# Reading a minibinder interface on a DUF732 protein

The surface our binder covers is largely helical, with a hydrophobic middle and charged residues and loops around its edges. It belongs to the target, a DUF732 domain-containing protein from Synechococcales.

Target sequence: MKLLTIVSVGLLAASPVIGAESKLLETVKRNPAEAQALCKKFKKMNSSGKSAYSKKSTKRLATSRNLTMIDAEVFVTYVVGMYCPDVR

Starting binder, 75 residues: SSPAAVKRLIDDAREFKRDLEAKPPKVAKKWLKRLLKIIKKLVRSLKAAGKEKFAENIAEAKELIKEIEEQIAAL

Here is the predicted structure of the unmutated complex.
């Protein structure tokens, strides 16, 4: 049985979008400049011999963007597949 | 995650699959294979989370898997 999760902050915003998970492709398509900046970062990693798709890299992205691991994998796939498909 | 959120993820993935049709075949094949791996992982995760709760999502994801496999085979 799942324990009660109390997110008690004196908050005003009643409907935060957790929705990076639910709108990932739209986010990538509507923010091409941000997607290109990520591509640049990934290419820099490749120049250092590091994969943009490694578990470690994907975990960092998941943490920084408050995504699940599956969502982060999908997000990277969308960015790279659409804007920088030769990134490794 | 909720069944509605999972449905949106599957719908997005299907749109991405369609977007790859405009890419050169080698590029499309690479990214379809990566998407396939991720969707298969999703199906396993949904089954572990609750086969009955996510039954419709699992069926939709399995359909997408078949569509991706057929698209790869056509390349």
């Amino acid at each position: 049985m799942k324990l009660l999760t109390i997110v008690s902050v004196g908050l005003l915003a009643a409907s935060p979008v957790i929705g990076a998970e639910s709108k990932l492709l739209e986010t990538v398509k509507r923010n091409p400049a941000e997607a290109q900046a990520l591509c640049k970062k990934f290419k820099k990693m490749n120049s250092s011999g590091k994969s943009a798709y490694s578990k470690k890299s994907t975990k960092r992205l998941a943490t920084s963007r408050n995504l699940t691991m599956i969502d982060a994998e999908v997000f990277v796939t969308y960015v790279v597949g659409m804007y920088c498909p030769d990134v490794r | 995650s909720s069944p509605a959120a999972v449905k949106r993820l599957i719908d997005d993935a299907r749109e991405f699959k369609r977007d790859l049709e405009a890419k050169p075949p080698k590029v499309a094949k690479k990214w379809l294979k990566r998407l396939l791996k991720i969707i298969k992982k999703l199906v396993r995760s949904l089954k572990a989370a609750g086969k009955e709760k996510f039954a419709e999502n699992i069926a939709e994801a399995k359909e997408l898997i078949k569509e991706i496999e057929e698209q790869i085979a056509a390349l």

All structures and outcomes here are computed predictions, untested by experiment.

The binder's first helix lies against the target's L25, K29 and Y78, while its second runs past the target's P85, Y53, T77, V74, E73 and I70. Each round makes one edit to the incumbent, the best design so far, and only an edit that beats it is carried forward.

## Round 1: I38K

The binder's I38, in helix 2, packs against the target's E73 and V74. What I38K produces in the prediction is much weaker binding, so the starting design remains the incumbent.

The variant has no reliable docked arrangement, leaving no new contacts to read. Lysine might seem a natural partner for E73, but its charge may be poorly accommodated beside V74 in this design.

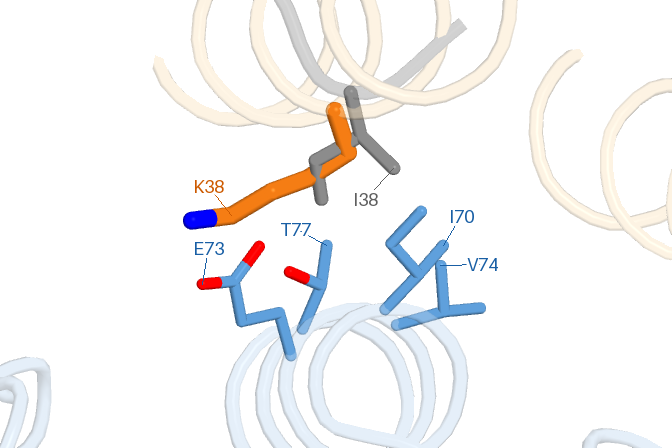
I38K beside the target's I70, E73, V74 and T77, with the old side chain in gray, the new one in orange and target residues in blue. Here and below, any dashes link polar atoms that lie close in one sampled model; the description keeps to bonds found in a majority of the models.

## Round 2: D12Y

In helix 1, the binder's D12 rests on the target's L25 and hydrogen-bonds to its backbone. With D12Y, predicted binding moves neither up nor down appreciably, and the incumbent stays.

Tyrosine still touches L25, but now lies against the target's S22 and bonds to that backbone instead. The binder's L9 and D19 gain contacts while its A13, E15 and F16 lose some, so the changes plausibly cancel.

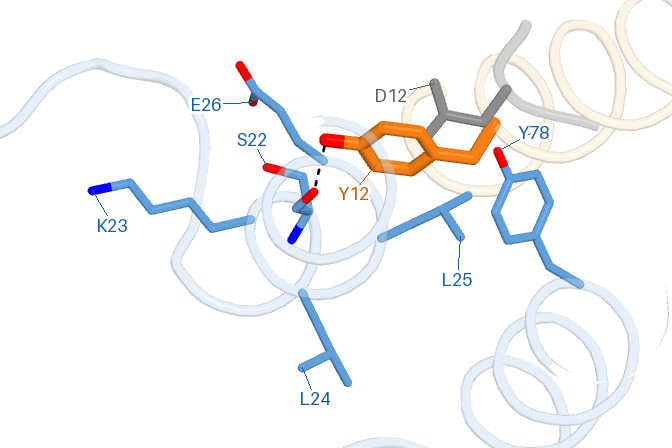
D12Y with the target's S22 to E26 stretch and Y78.

## Round 3: R34S

The binder's R34 extends from helix 2 onto the target's Y53 and T77. The status of R34S is that predicted affinity is retained, which is not enough to replace the incumbent.

The short serine only grazes T77, and helix 1 exchanges some contacts for others. Apparently arginine's packing contributes little, or the rearrangement compensates for its loss.

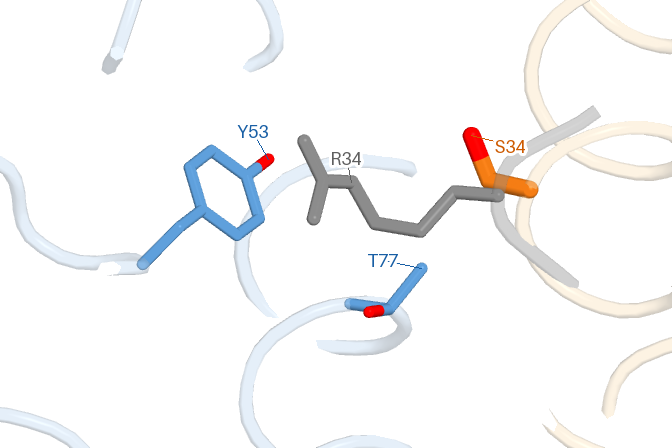
R34S near the target's Y53 and T77.

## Round 4: F16Y

The binder's F16, in helix 1, nestles among the target's L25, T77 and Y78. The modelled interaction suffers with F16Y, and the edit is dropped.

Tyrosine keeps those neighbours and adds a hydrogen bond to the backbone of T77, while the binder's K41 loses touch with the target's I70. A hydroxyl must shed water to enter a hydrophobic site, and the new bond may not repay that cost.

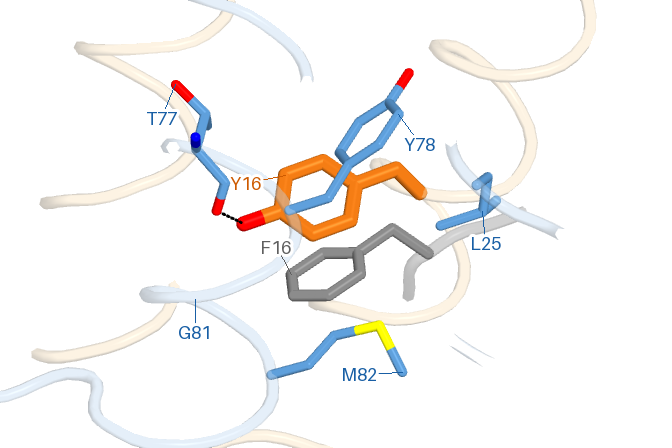
F16Y among the target's L25, T77, Y78, G81 and M82.

## Round 5: K23I

The binder's K23 sits in the loop between helices 1 and 2, with no lasting hold on the target. As long as K23I is included, the binder is expected to underperform the incumbent, so lysine stays.

Isoleucine makes no lasting contact either, although the binder's K30 gains a hydrogen bond to the backbone of the target's V87. The contacts do not explain the loss.

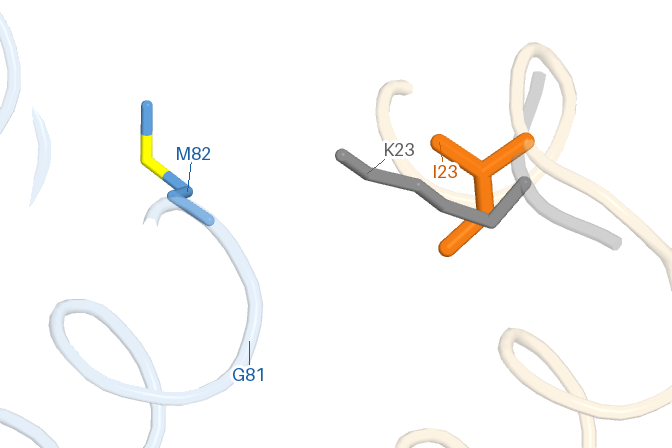
K23I near the target's G81 and M82.

## Round 6: K23L

The same loop lysine of the binder, without a stable target partner, now becomes leucine. K23L produces weaker predicted binding and is discarded.

Leucine merely brushes the target's G81. Both hydrophobic replacements fare worse, which suggests that this loop prefers a flexible, polar side chain to a greasy one with little to bury itself against.

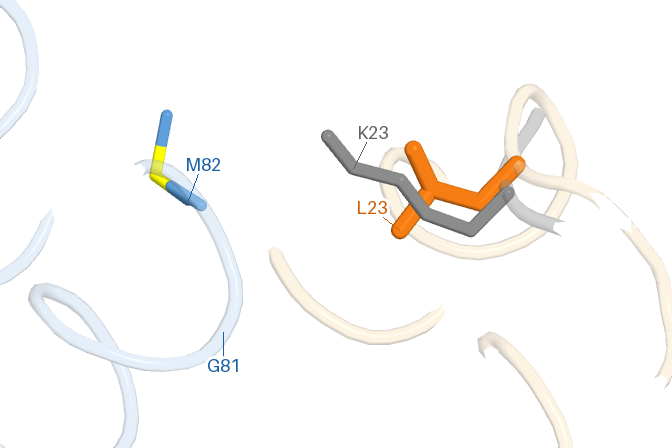
K23L alongside the target's G81 and M82.

## Round 7: D12E

We return to the binder's D12, which touches the target's L25 and bonds to its backbone. For D12E the direction of predicted binding is upward, and this variant becomes the incumbent.

Glutamate packs against the target's K23 and L25 and hydrogen-bonds to the backbone of L24, L25 and E26. The binder's K30 also bonds to the backbone of the target's V87. The extra methylene probably lets the carboxylate reach the amide groups exposed at the start of the target helix, outweighing the like charge of E26 nearby. Aspartate is shorter, and tyrosine has no carboxylate to offer.

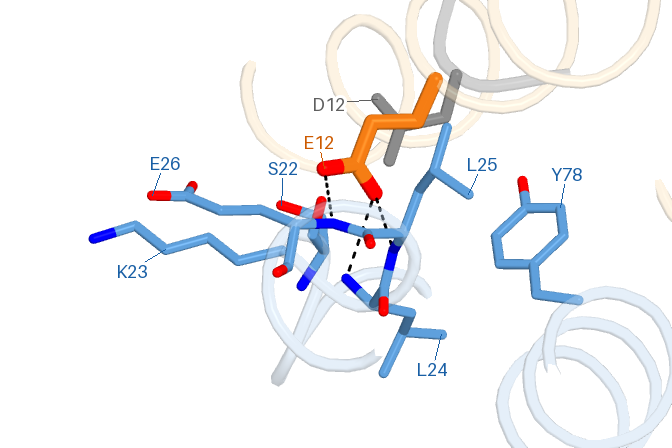
D12E at the target's S22 to E26 stretch, with Y78 also drawn.

## Round 8: I39M

The binder's I39 lies in helix 2 and has no persistent target contact. With I39M, predicted affinity is diminished, so the D12E design remains the incumbent.

Methionine does not engage the target either. Altered packing within the binder is a possible cause, but the interface offers no explanation.

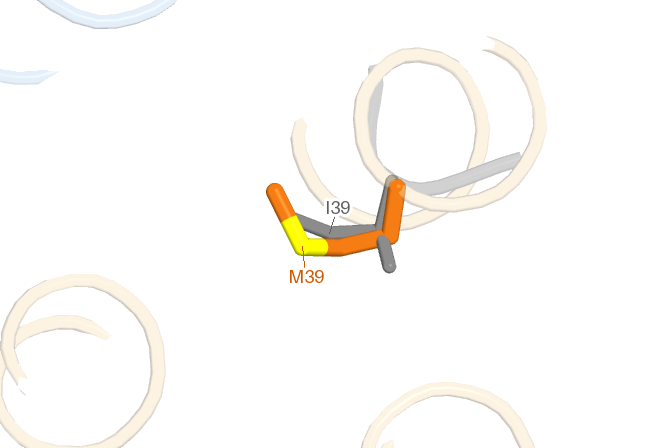
I39M, with no target residue close enough to draw.

## Round 9: K53R

The binder's K53 is in helix 3, away from the target. The computed interaction is essentially unaffected by K53R, and the edit is not kept.

Arginine preserves the positive charge and also stays clear of the target, which probably accounts for the indifference.

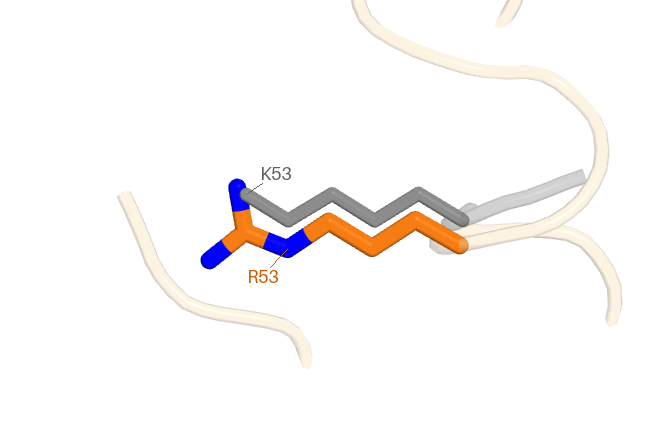
K53R, with no target residue in drawing range.

## Round 10: E60D

The binder's E60, also in helix 3, has no regular partner on the target. With E60D included, the binder is predicted to track the incumbent closely, and nothing is carried forward.

Aspartate is likewise out of contact. Shortening an acid seems to matter little when it has nothing on the target to reach.

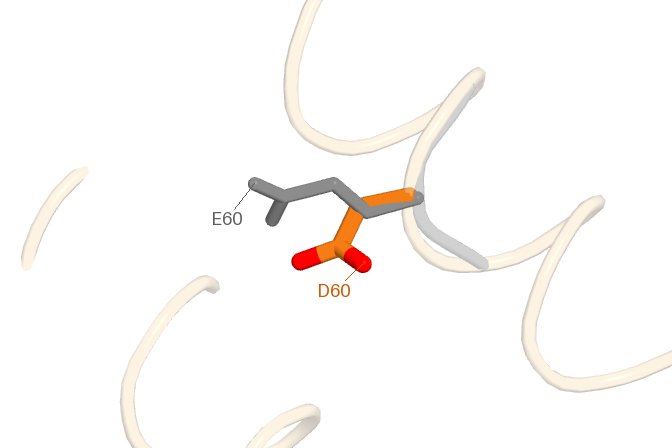
E60D, with no target residue near enough to show.

## Round 11: E15D

In helix 1, the binder's E15 packs against the target's L25 and forms a salt bridge with the target's K29. What E15D produces is far weaker predicted binding, and the incumbent stands.

Aspartate holds neither contact. The charge is unchanged, so reach is the likely issue: glutamate can lie across the leucine and still meet the lysine. Aspartate is also less favorable in a helix.

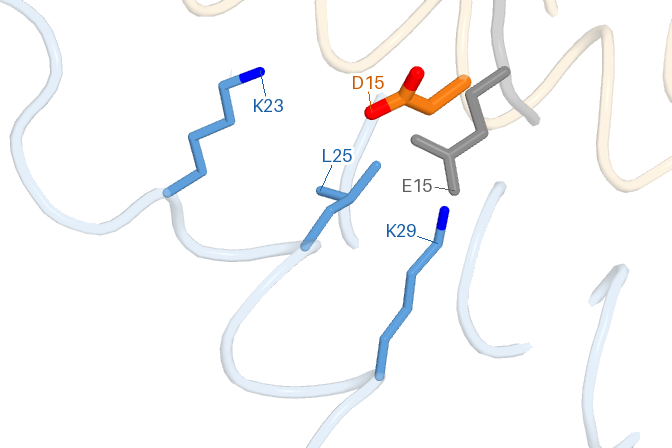
E15D with the target's K23, L25 and K29.

## Round 12: A13T

The binder's A13, in helix 1, hydrogen-bonds through its backbone to the target's Y78. A13T sends predicted binding downward and is set aside.

Threonine keeps that bond and adds another to Y78, and the binder's R8 and L9 gain contacts. However, the binder's E12 loses its bond to the backbone of the target's E26, along with the nearby like charge. The branched side chain may nudge helix 1 out of its preferred position.

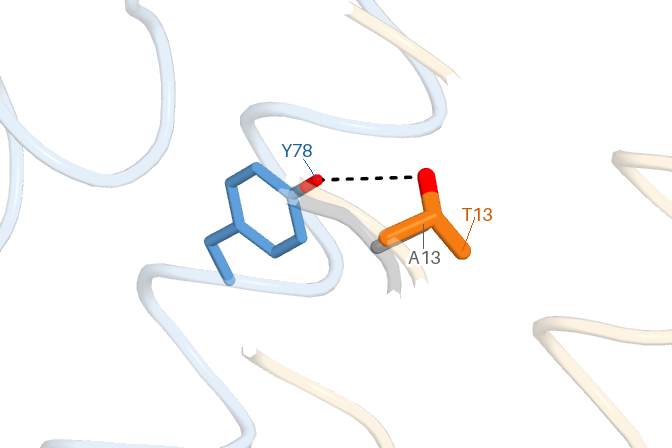
A13T next to the target's Y78.

## Round 13: W31I

The binder's W31, in helix 2, spreads over the target's Y53, T77, V80, G81 and P85, and bonds to the backbone of P85. With W31I, predicted affinity is greatly improved. The new incumbent carries both D12E and W31I.

Isoleucine touches only the target's G81, while the binder's L9 now packs against the target's V74. Lost contacts alone cannot explain a gain. One possibility is that the bulky indole props the proteins apart, and a compact hydrophobic residue lets the helices settle.

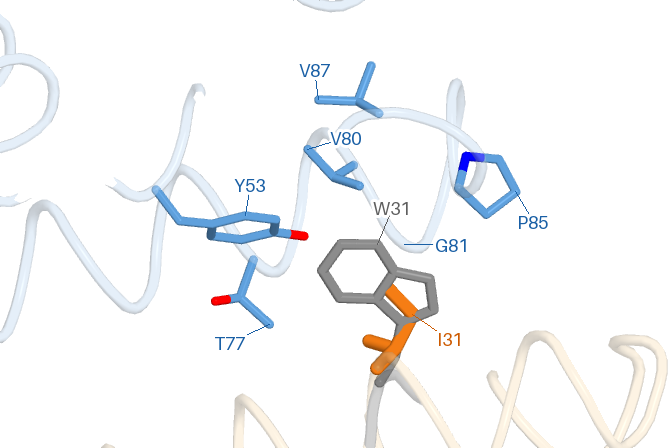
W31I facing the target's Y53, T77, V80, G81, P85 and V87.

## Round 14: R8H

The binder's R8, early in helix 1, only skims the target's A20 and S22. The modelled interaction is about the same with R8H, so arginine stays.

Histidine settles against S22, but this peripheral contact appears to be worth little.

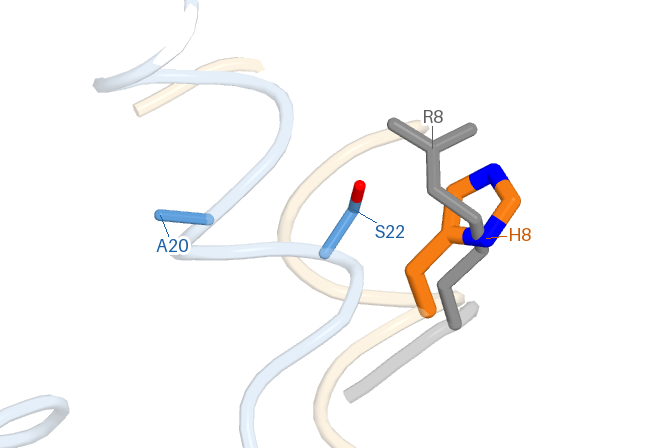
R8H near the target's A20 and S22.

## Round 15: I38R

The binder's I38 still rests against the target's E73 and V74. A binder with I38R is expected to perform much like the incumbent, which keeps its place.

Arginine packs against both residues, without a salt bridge, and the binder's L9 loses its contact with V74. Since lysine fared so badly here, positive charge alone cannot be the problem. Arginine may pack better, or the incumbent, now carrying D12E and W31I, may be more forgiving; these rounds cannot separate the two.

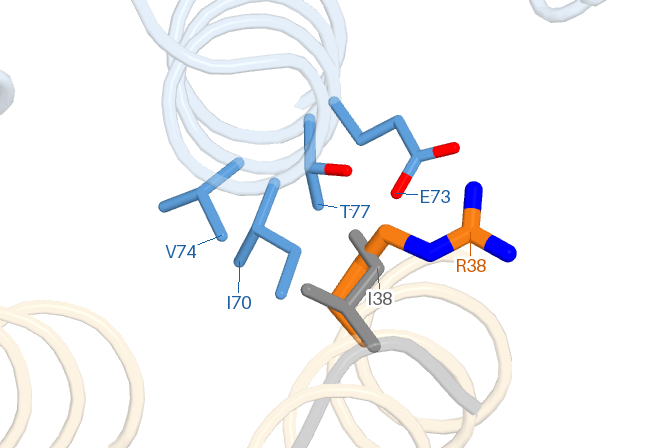
I38R beside the target's I70, E73, V74 and T77.

## Round 16: R34Y

In the incumbent, the binder's R34 leans on the target's Y53. R34Y produces practically unaltered predicted binding and is not adopted.

Tyrosine also lies against Y53, while the binder's E12 loses its bond to the backbone of the target's E26. With serine tolerated earlier, this position seems to have no strong preference.

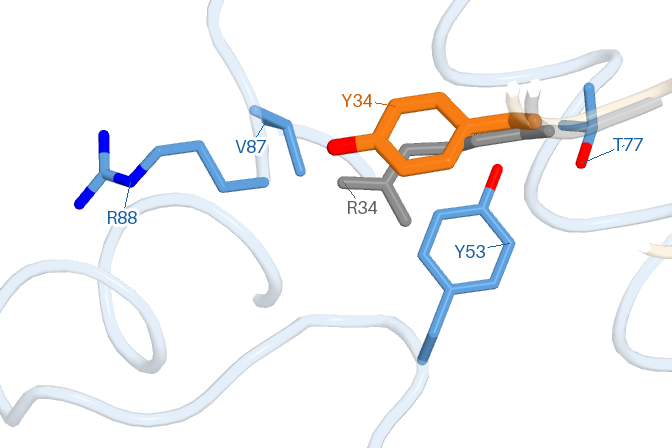
R34Y with the target's Y53, T77, V87 and R88.

## Round 17: V27L

Near the start of helix 2, the binder's V27 touches the target's P85. Predicted binding shows no clear direction with V27L, and the incumbent is unchanged.

Leucine keeps the proline contact, and the binder's L20 and K23 come to rest on the target's G81 and M82, respectively. Either aliphatic residue seems adequate, and the added contacts bring no evident benefit.

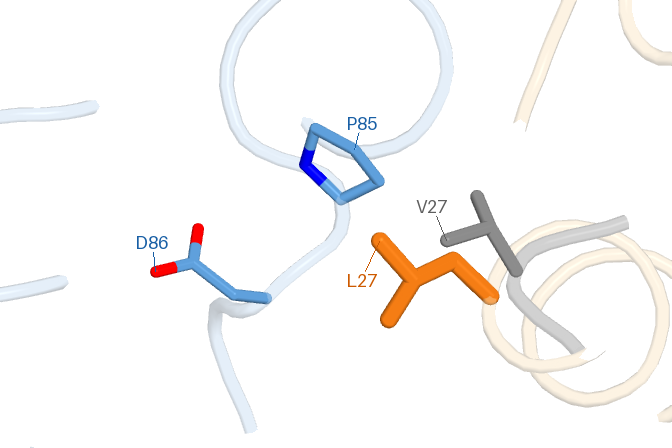
V27L near the target's P85 and D86.

## What this target wants

The best design overall combines D12E and W31I, and is predicted to bind far better than the start, with a confidently modelled interface.

Final sequence: SSPAAVKRLIDEAREFKRDLEAKPPKVAKKILKRLLKIIKKLVRSLKAAGKEKFAENIAEAKELIKEIEEQIAAL

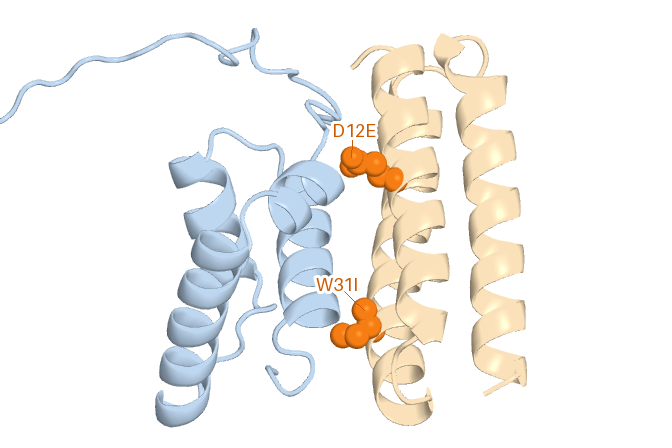
The whole final complex, with the target in pale blue, the binder in pale orange and the side chains that differ from the start as orange spheres.

On binder helix 1, the predictions favor glutamate at 12, to meet the target's L24 to E26 backbone, and glutamate at 15, to span the target's L25 and K29. The binder's D19 also pairs with that lysine, though it is never varied. Position 13 does better as alanine than threonine, and position 16, against the target's L25, T77, Y78, G81 and M82, does better as phenylalanine than tyrosine.

On helix 2, they favor compact isoleucine over tryptophan at 31, opposite the target's G81, and isoleucine at 38 against the target's E73 and V74, where arginine is tolerated in the final background. The binder's K30 and K41, also never varied, hold the flanks through the target's P85 and V87 backbone and its I70 and E73. Binder positions 8, 27, 34, 53 and 60 accept the substitutions tried.

The predictions argue against shortening the acids at binder positions 12 and 15, placing isoleucine or leucine at 23, or using methionine at 39, and they make lysine at 38 a risk. Above all, they favor side chains of suitable reach and size over those that simply touch more of the target.